# Side-chain choices in a minibinder against a bacterial DUF1330 protein

Target, a bacterial DUF1330 domain-containing protein: MAKQIPAYLVASSFMAEGHGSLDPYGNAIHPLMEKYGGELLVGGDPKQFMDMYEGEWKEGARFTLFRFPSMDALQSFWNSEDYQKVKHLRTDVIPPNFTFGVEGFDMEAWEKEHSNA

Starting design, a 76-residue helical minibinder: SITLREVLERIRALRRVSKDSPDANVRAAAFRTAMAMAFGGSPDPAELLRKGRAQLEANRAELSPEGFRRLERILQ

The predicted pose of the binder on its target:
């Protein structure tokens, strides 16, 4: 069995003053989240869930975090024709600040190193 | 009147349902409702809740009566 190292899609967009609804985007991406194993962990106004300890968060910027079962799953989602066709439902409504993916740590390798010590 | 914290609590409950429900239509409606509230773009918590209720209603035709009531209770 191949182990899976979780990956995270980290995104931020500014709330557009013209606002437009993100409901079409949410409707469109739900089946893609199910297909690629994406899971919304947090999203929205950072004032609702972010404790800032150091640094500044840009006023008006939202924060979104999705977990995927692997970096391959995240990349497959992002690069899929089905996602790319609907991405505009977000980018036409709220301007992006940043969007990137990161891979988590390989916990099994770390555990094997500790169990040999 | 509803507070921002109470909106967040409802979003968190909807997120749990979107992960845990055995009913695919309930998972979809919960996900979409949470998204509508989280990204509603209003500083007014009552408006965010209204957007959530509107999104839930938009999904009514795809839900059993029981599934709709479960999500409706979360938004009460």
């Amino acid at each position: 069995m191949a182990k899976q190292i979780p990956a995270y899609l980290v995104a931020s967009s500014f709330m557009a003053e013209g606002h437009g609804s993100l409901d079409p985007y949410g409707n469109a991406i739900h089946p893609l989240m199910e297909k690629y194993g994406g899971e919304l962990l947090v999203g929205g106004d950072p004032k609702q869930f972010m404790d800032m300890y150091e640094g500044e968060w840009k006023e008006g910027a939202r924060f979104t975090l999705f977990r995927f079962p692997s970096m391959d799953a995240l990349q497959s989602f992002w690069n899929s024709e089905d996602y790319q066709k609907v991405k505009h439902l977000r980018t036409d409504v709220i301007p992006p600040n940043f969007t990137f993916g990161v891979e988590g740590f390989d916990m099994e390798a770390w555990e094997k190193e500790h169990s040999n010590a | 009147s509803i507070t921002l914290r109470e909106v967040l609590e409802r979003i968190r409950a909807l997120r749990r349902v979107s992960k845990d429900s055995p009913d695919a239509n309930v998972r979809a409606a919960a996900f979409r409702t949470a998204m509508a509230m989280a990204f509603g773009g209003s500083p007014d918590p009552a408006e965010l809740l209204r957007k959530g209720r509107a999104q839930l209603e938009a999904n009514r035709a795809e839900l059993s009566p029981e599934g709709f009531r479960r999500l409706e209770r979360i938004l009460q």

The site on the target combined a helical stretch from Leu22 to Glu34, strand residues including Leu40, Thr64 and Phe66, and the segment from Gly43 to Phe49. The binder's second helix lay across the first two regions, with its first and third helices adding contacts alongside.

All structures here, like every gain, loss or tie, were computed rather than measured. Each trial was made on, and compared with, the working design, meaning the best one up to that point.

## The nonpolar contacts and the target's strands

Trial 1 made the substitution L48Y, after which the binder showed a predicted loss in affinity relative to the starting design. Leu48, in the binder's third helix, had only grazed target Gln48, and the variant could not be placed reliably on the target. So light a contact explained little, though the larger ring may have disturbed the binder's own packing.

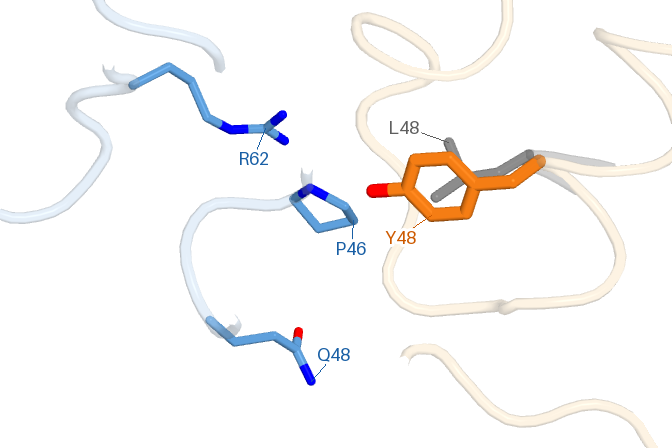
L48Y, with the old side chain in gray, the new one in orange, and target Pro46, Gln48 and Arg62 in blue. Here and below, any dashes link polar atoms that lie close in one sampled model; the text goes by what most predictions agree on, which may be fewer bonds.

With M35G in place in trial 2, predicted binding was far weaker. Met35, in the second helix, had lightly touched target Gly26, Ile29 and Leu40, and no dependable complex emerged without it. Glycine probably both emptied that nonpolar space and loosened the helix.

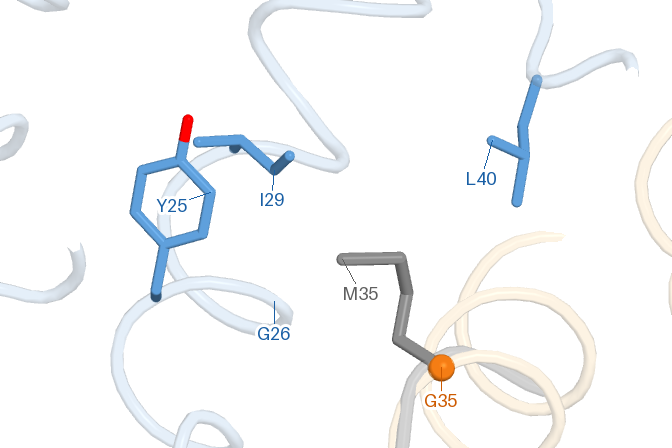
M35G, overlaid on the earlier pose, near target Tyr25, Gly26, Ile29 and Leu40.

In trial 3, F39H was computed to be an affinity-reducing change. Phe39, further along the second helix, had packed against target Leu22, Gly43, Gly44 and Thr64, whereas the variant's position was uncertain. Histidine's smaller, more polar ring was presumably a poorer cover for that patch.

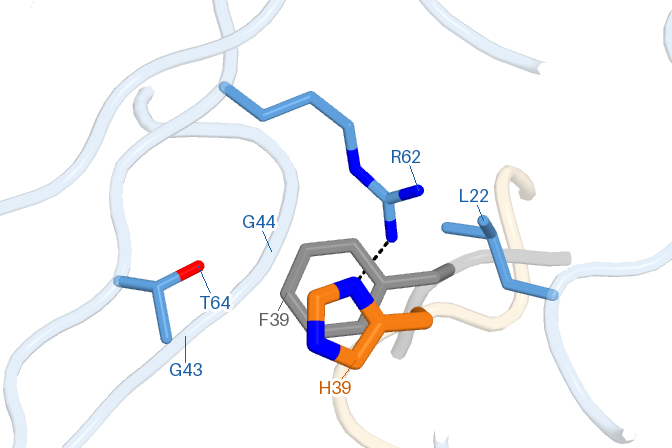
F39H among target Leu22, Gly43, Gly44, Arg62 and Thr64.

Compared with the working design, the binder carrying R15Y in trial 4 showed a predicted loss of affinity. Arg15, in the first helix, had rested on target Leu41. The tyrosine variant found no clear binding arrangement, perhaps because a rigid ring was harder to accommodate there than a flexible chain.

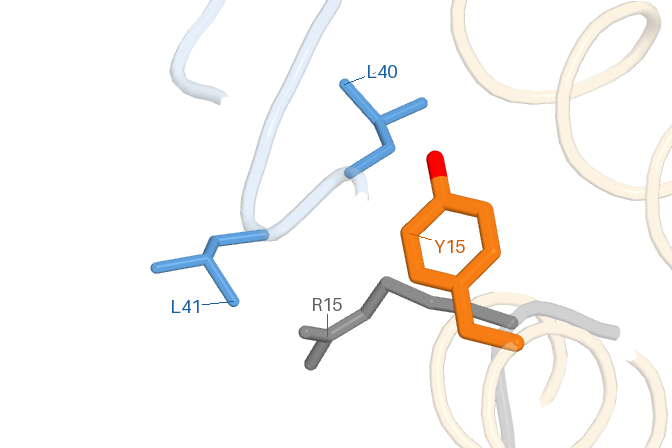
R15Y beside target Leu40 and Leu41.

After R12F and F31L in trial 5, the binder showed a large loss in modelled affinity. Arg12, in the first helix, had no consistent partner, but Phe31, in the second, had nestled among target Ile29, His30, Met33 and Phe66. The variant gave no trustworthy structure of the complex. Underfilling that pocket seemed the likelier cause, although the two substitutions were not separated.

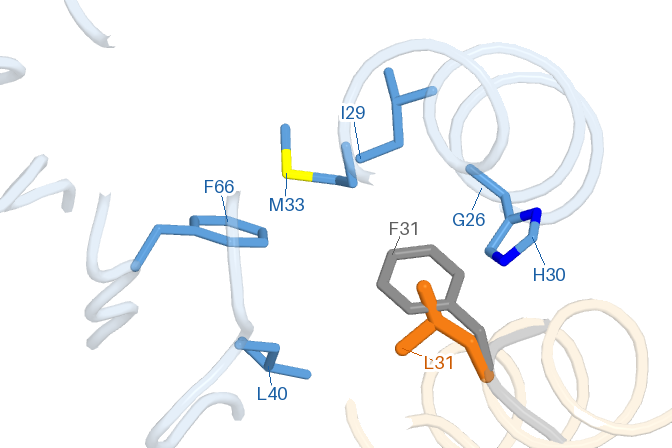
F31L, overlaid on the earlier pose, among target Ile29, His30, Met33 and Phe66.

With R15A in place in trial 6, predicted binding was far stronger than for the working design. Binder position 15 gave up its packing on target Leu41 and merely brushed Leu40. In the second helix, Met35 now packed on target Gly26 and Ala38 on target Gly43, while Phe39 left target Gly43 and Gly44. Taken with the tyrosine result, this suggested that bulk at position 15 had kept the binder from settling against the target. R15A was carried forward.

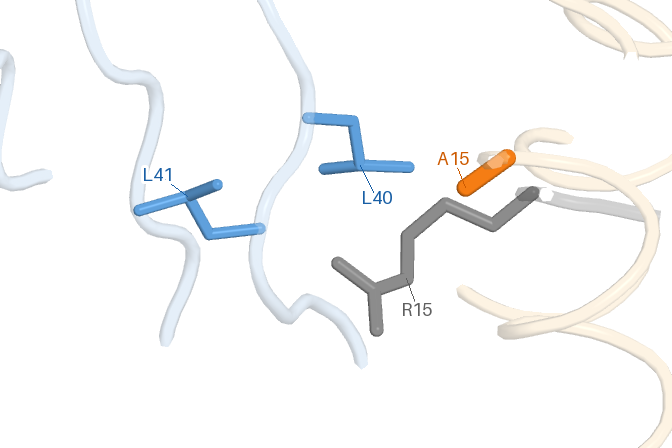
R15A beside target Leu40 and Leu41.

## Along the target helix and its flanks

In trial 7, the pair R27Y and L48S was predicted to reduce affinity sharply. Arg27, in the second helix, had formed a salt bridge with target Glu34, and Leu48, in the third, had skimmed target Gln48. The variant had no settled placement. Tyrosine lacks the charge for that bridge and serine offers little nonpolar packing, so either could have contributed.

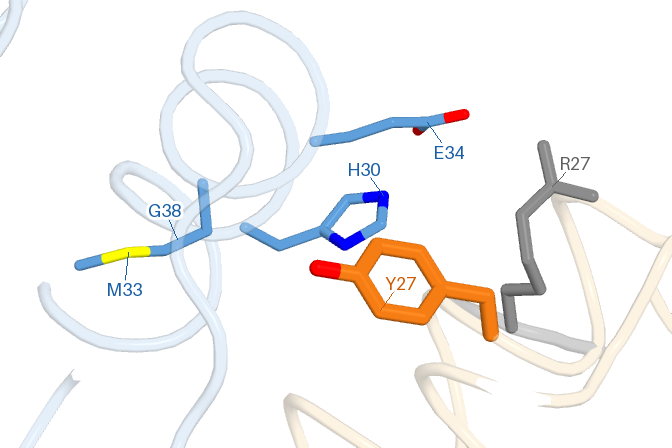
R27Y near target His30, Met33, Glu34 and Gly38.

Against the working design, the binder carrying A15I and R32H in trial 8 showed a large computed loss of affinity. Binder Ala15 had sat just within reach of target Leu40, and second-helix Arg32 had lain against target Asn27. The new contacts could not be established. Renewed crowding by the branched isoleucine would fit the earlier results at position 15, but the histidine could not be ruled out.

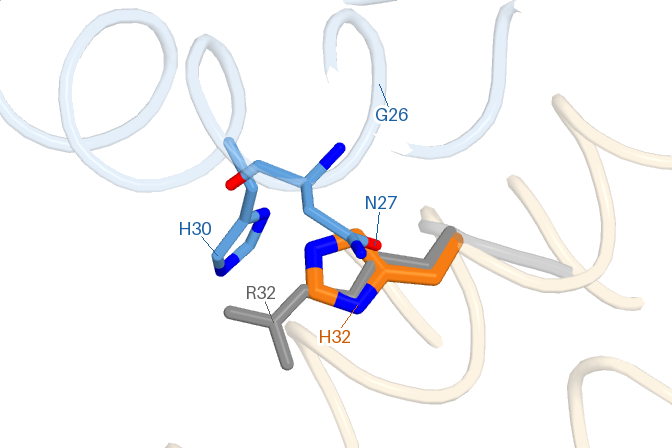
R32H, overlaid on the earlier pose, near target Gly26, Asn27 and His30.

After L8H and F31Q in trial 9, predicted affinity fell far below that of the working design. Leu8, in the first helix, had packed against target Gln48 and Phe49, while binder Phe31 had filled the pocket formed by target Ile29, His30, Met33 and Phe66. No convincing complex remained. Both substitutions put polar groups where hydrocarbon had been, probably making burial costlier, but their shares in the loss were unknown.

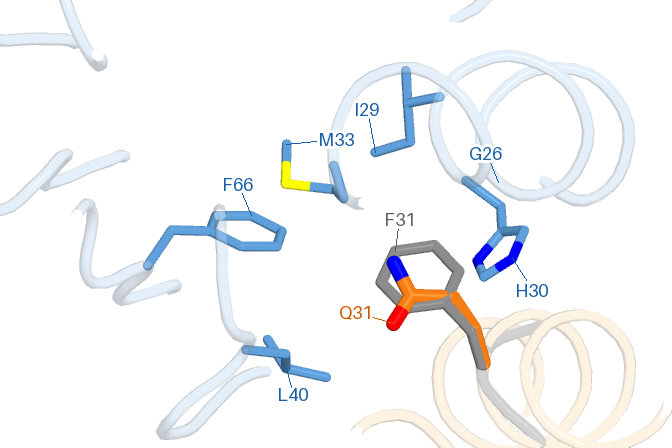
F31Q, overlaid on the earlier pose, among target Ile29, His30, Met33 and Phe66.

## The polar face from target Asp23 to Glu34

With S18G in place in trial 10, predicted binding was about the same. Serine and glycine alike made only glancing contact with target Glu34, so this first-helix side chain apparently contributed little. The working design kept Ser18.

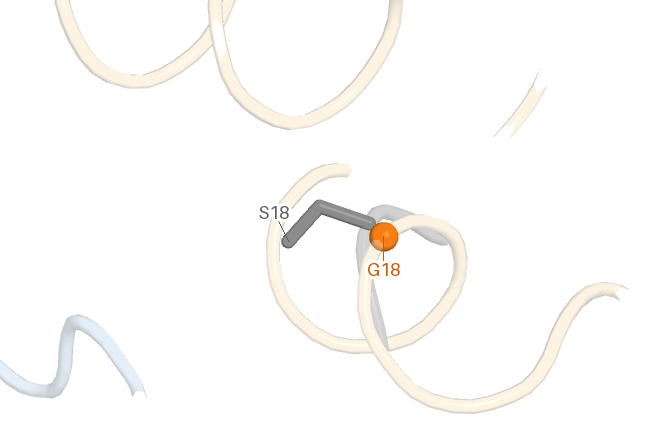
S18G, with no target residue close enough to be drawn.

In trial 11, R32K was an affinity-neutral change in the predictions. Lysine lay against target Asn27 as arginine had, suggesting that either long, positively charged side chain could serve at this second-helix position. Arg32 stayed in the binder.

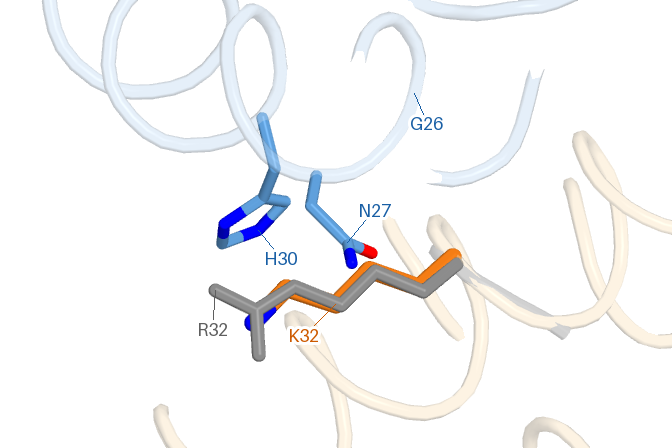
R32K near target Gly26, Asn27 and His30.

Compared with the working design, the binder carrying A36R in trial 12 showed a loss of modelled affinity. Ala36, in the second helix, had scarcely reached target Asp23, and arginine formed a salt bridge with it. Binder Arg32 also gained a hydrogen bond to target Asn27. However, binder Gln55 lost its own bond to that asparagine, and binder Met35 lost its packing on target Gly26. Making room for the long side chain seemingly cost more than the charge pair returned.

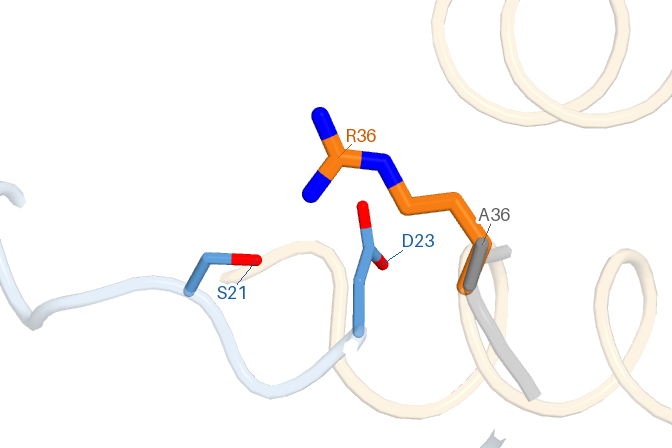
A36R beside target Ser21 and Asp23.

After A28S in trial 13, the binder showed a predicted drop in affinity. Ala28, in the second helix, had sat snugly on target His30, but serine only grazed it, and the hydrogen bond from binder Gln55 to target Asn27 disappeared. A plain methyl group probably suited the histidine ring better than a hydroxyl needing a partner.

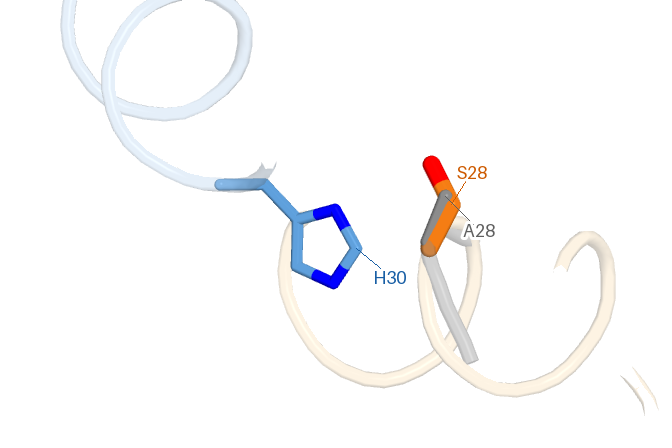
A28S beside target His30.

With R27H in place in trial 14, computed binding was far weaker. Binder Arg27 had paired with target Glu34, and the histidine variant could not be positioned with confidence. Histidine is shorter and mostly uncharged, so this single substitution pointed to a need for reach and positive charge, consistent with the earlier trial containing R27Y.

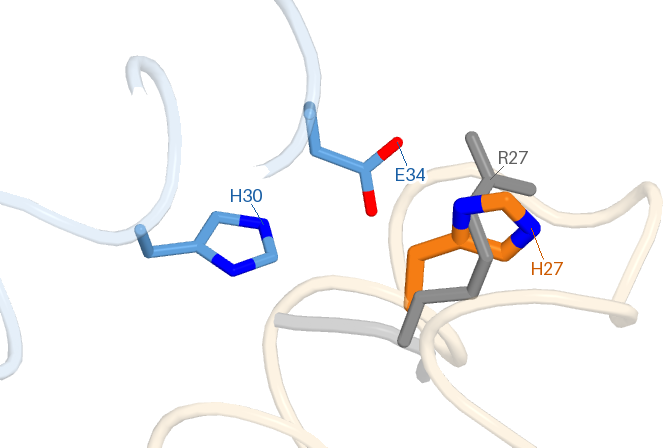
R27H near target His30 and Glu34.

In trial 15, A36S was predicted to be an affinity-enhancing change. Binder Ala36's faint contact with target Asp23 became a hydrogen bond from serine. Unlike arginine, serine was apparently small enough to engage the carboxylate without disturbing neighbouring contacts. A36S joined R15A in the working design.

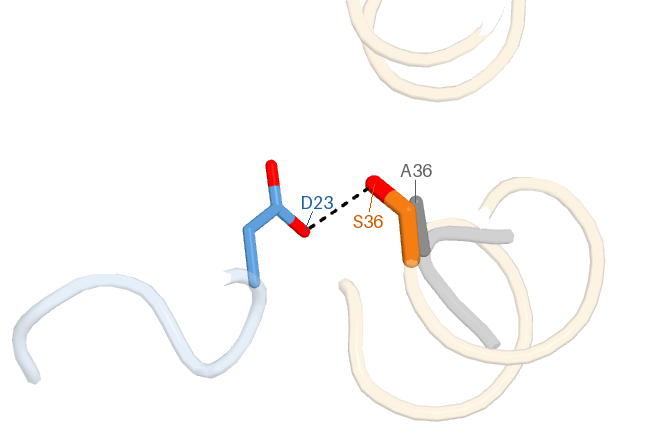
A36S beside target Asp23.

## The edges near target Leu22 and Gln48

Relative to the working design, the binder carrying F39Y in trial 16 showed essentially no change in predicted affinity. Binder Phe39 by then packed against target Leu22 and Ile94. Tyrosine kept both, added target Met15 and hydrogen-bonded to target Thr64. The cost of taking its hydroxyl out of water may have offset those additions, and Phe39 was retained.

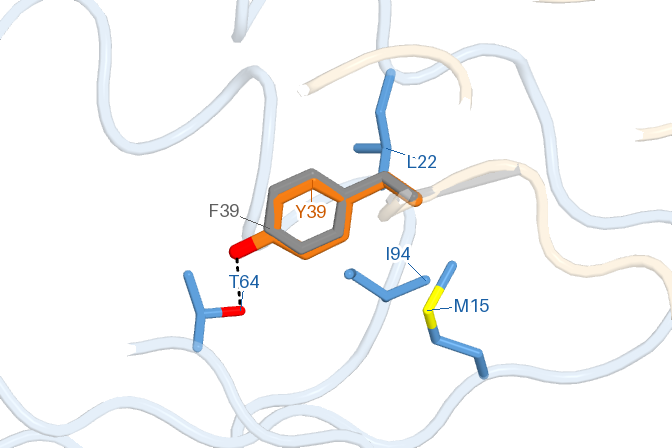
F39Y among target Met15, Leu22, Thr64 and Ile94.

After L4D and Q55M in trial 17, the binder showed a gain in predicted affinity. In the first helix, Asp4 packed on target Gln48 as leucine had, although Leu8 lost its contact with that glutamine. In the third helix, position 55 traded a hydrogen bond to target Asn27 for methionine packing against target Asp23. These contacts did not clearly explain the gain, and neither substitution could be credited alone. Both were kept.

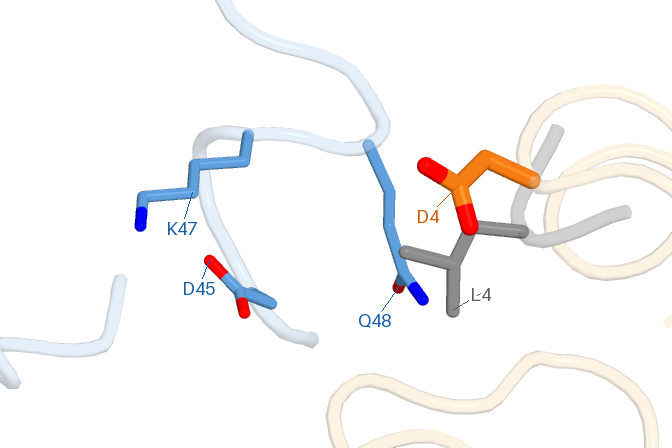
L4D near target Asp45, Lys47 and Gln48.

## The interface as a whole

The best design overall carried L4D, R15A, A36S and Q55M. Its interface was modelled with confidence, and it was predicted to bind far better than the starting design.

Its sequence: SITDREVLERIRALARVSKDSPDANVRAAAFRTAMSMAFGGSPDPAELLRKGRAMLEANRAELSPEGFRRLERILQ

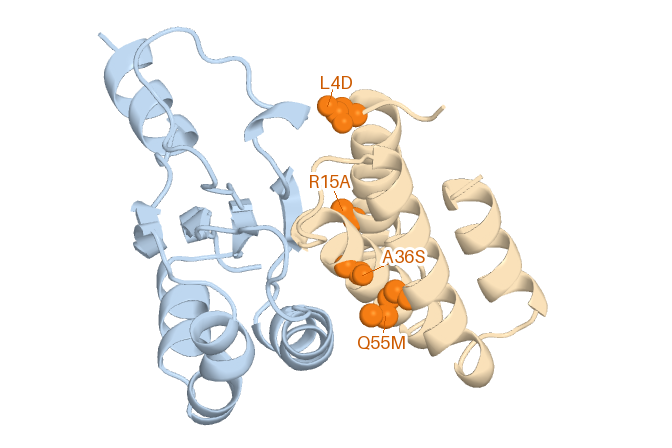
The whole final complex, with the target in pale blue, the binder in pale orange and side chains that differ from the start as orange spheres.

The predictions favored an interface carried by the binder's second helix. Its nonpolar centre was Phe31 against target Ile29, His30, Met33 and Phe66, together with Met35 on target Gly26 and Phe66 and a small Ala28 on target His30. Phenylalanine or tyrosine at position 39 covered target Leu22. Around these, the favored polar residues were Arg27 for target Glu34, Ser36 for target Asp23, and arginine or lysine at position 32 for target Asn27.

On the binder's other helices, the predictions favored alanine at position 15, next to target Leu40, and Asp4 with Met55 as a pair. Leucine was the safer choice at position 48 and, on less direct evidence, at position 8. They argued against bulk at 15 or 36, glycine at 35, serine at 28, histidine at 27 or 39 and, from paired substitutions only, giving up the ring at 31. An added salt bridge or hydrogen bond was not enough by itself to improve predicted binding, and the side chain apparently had to fit its space as well.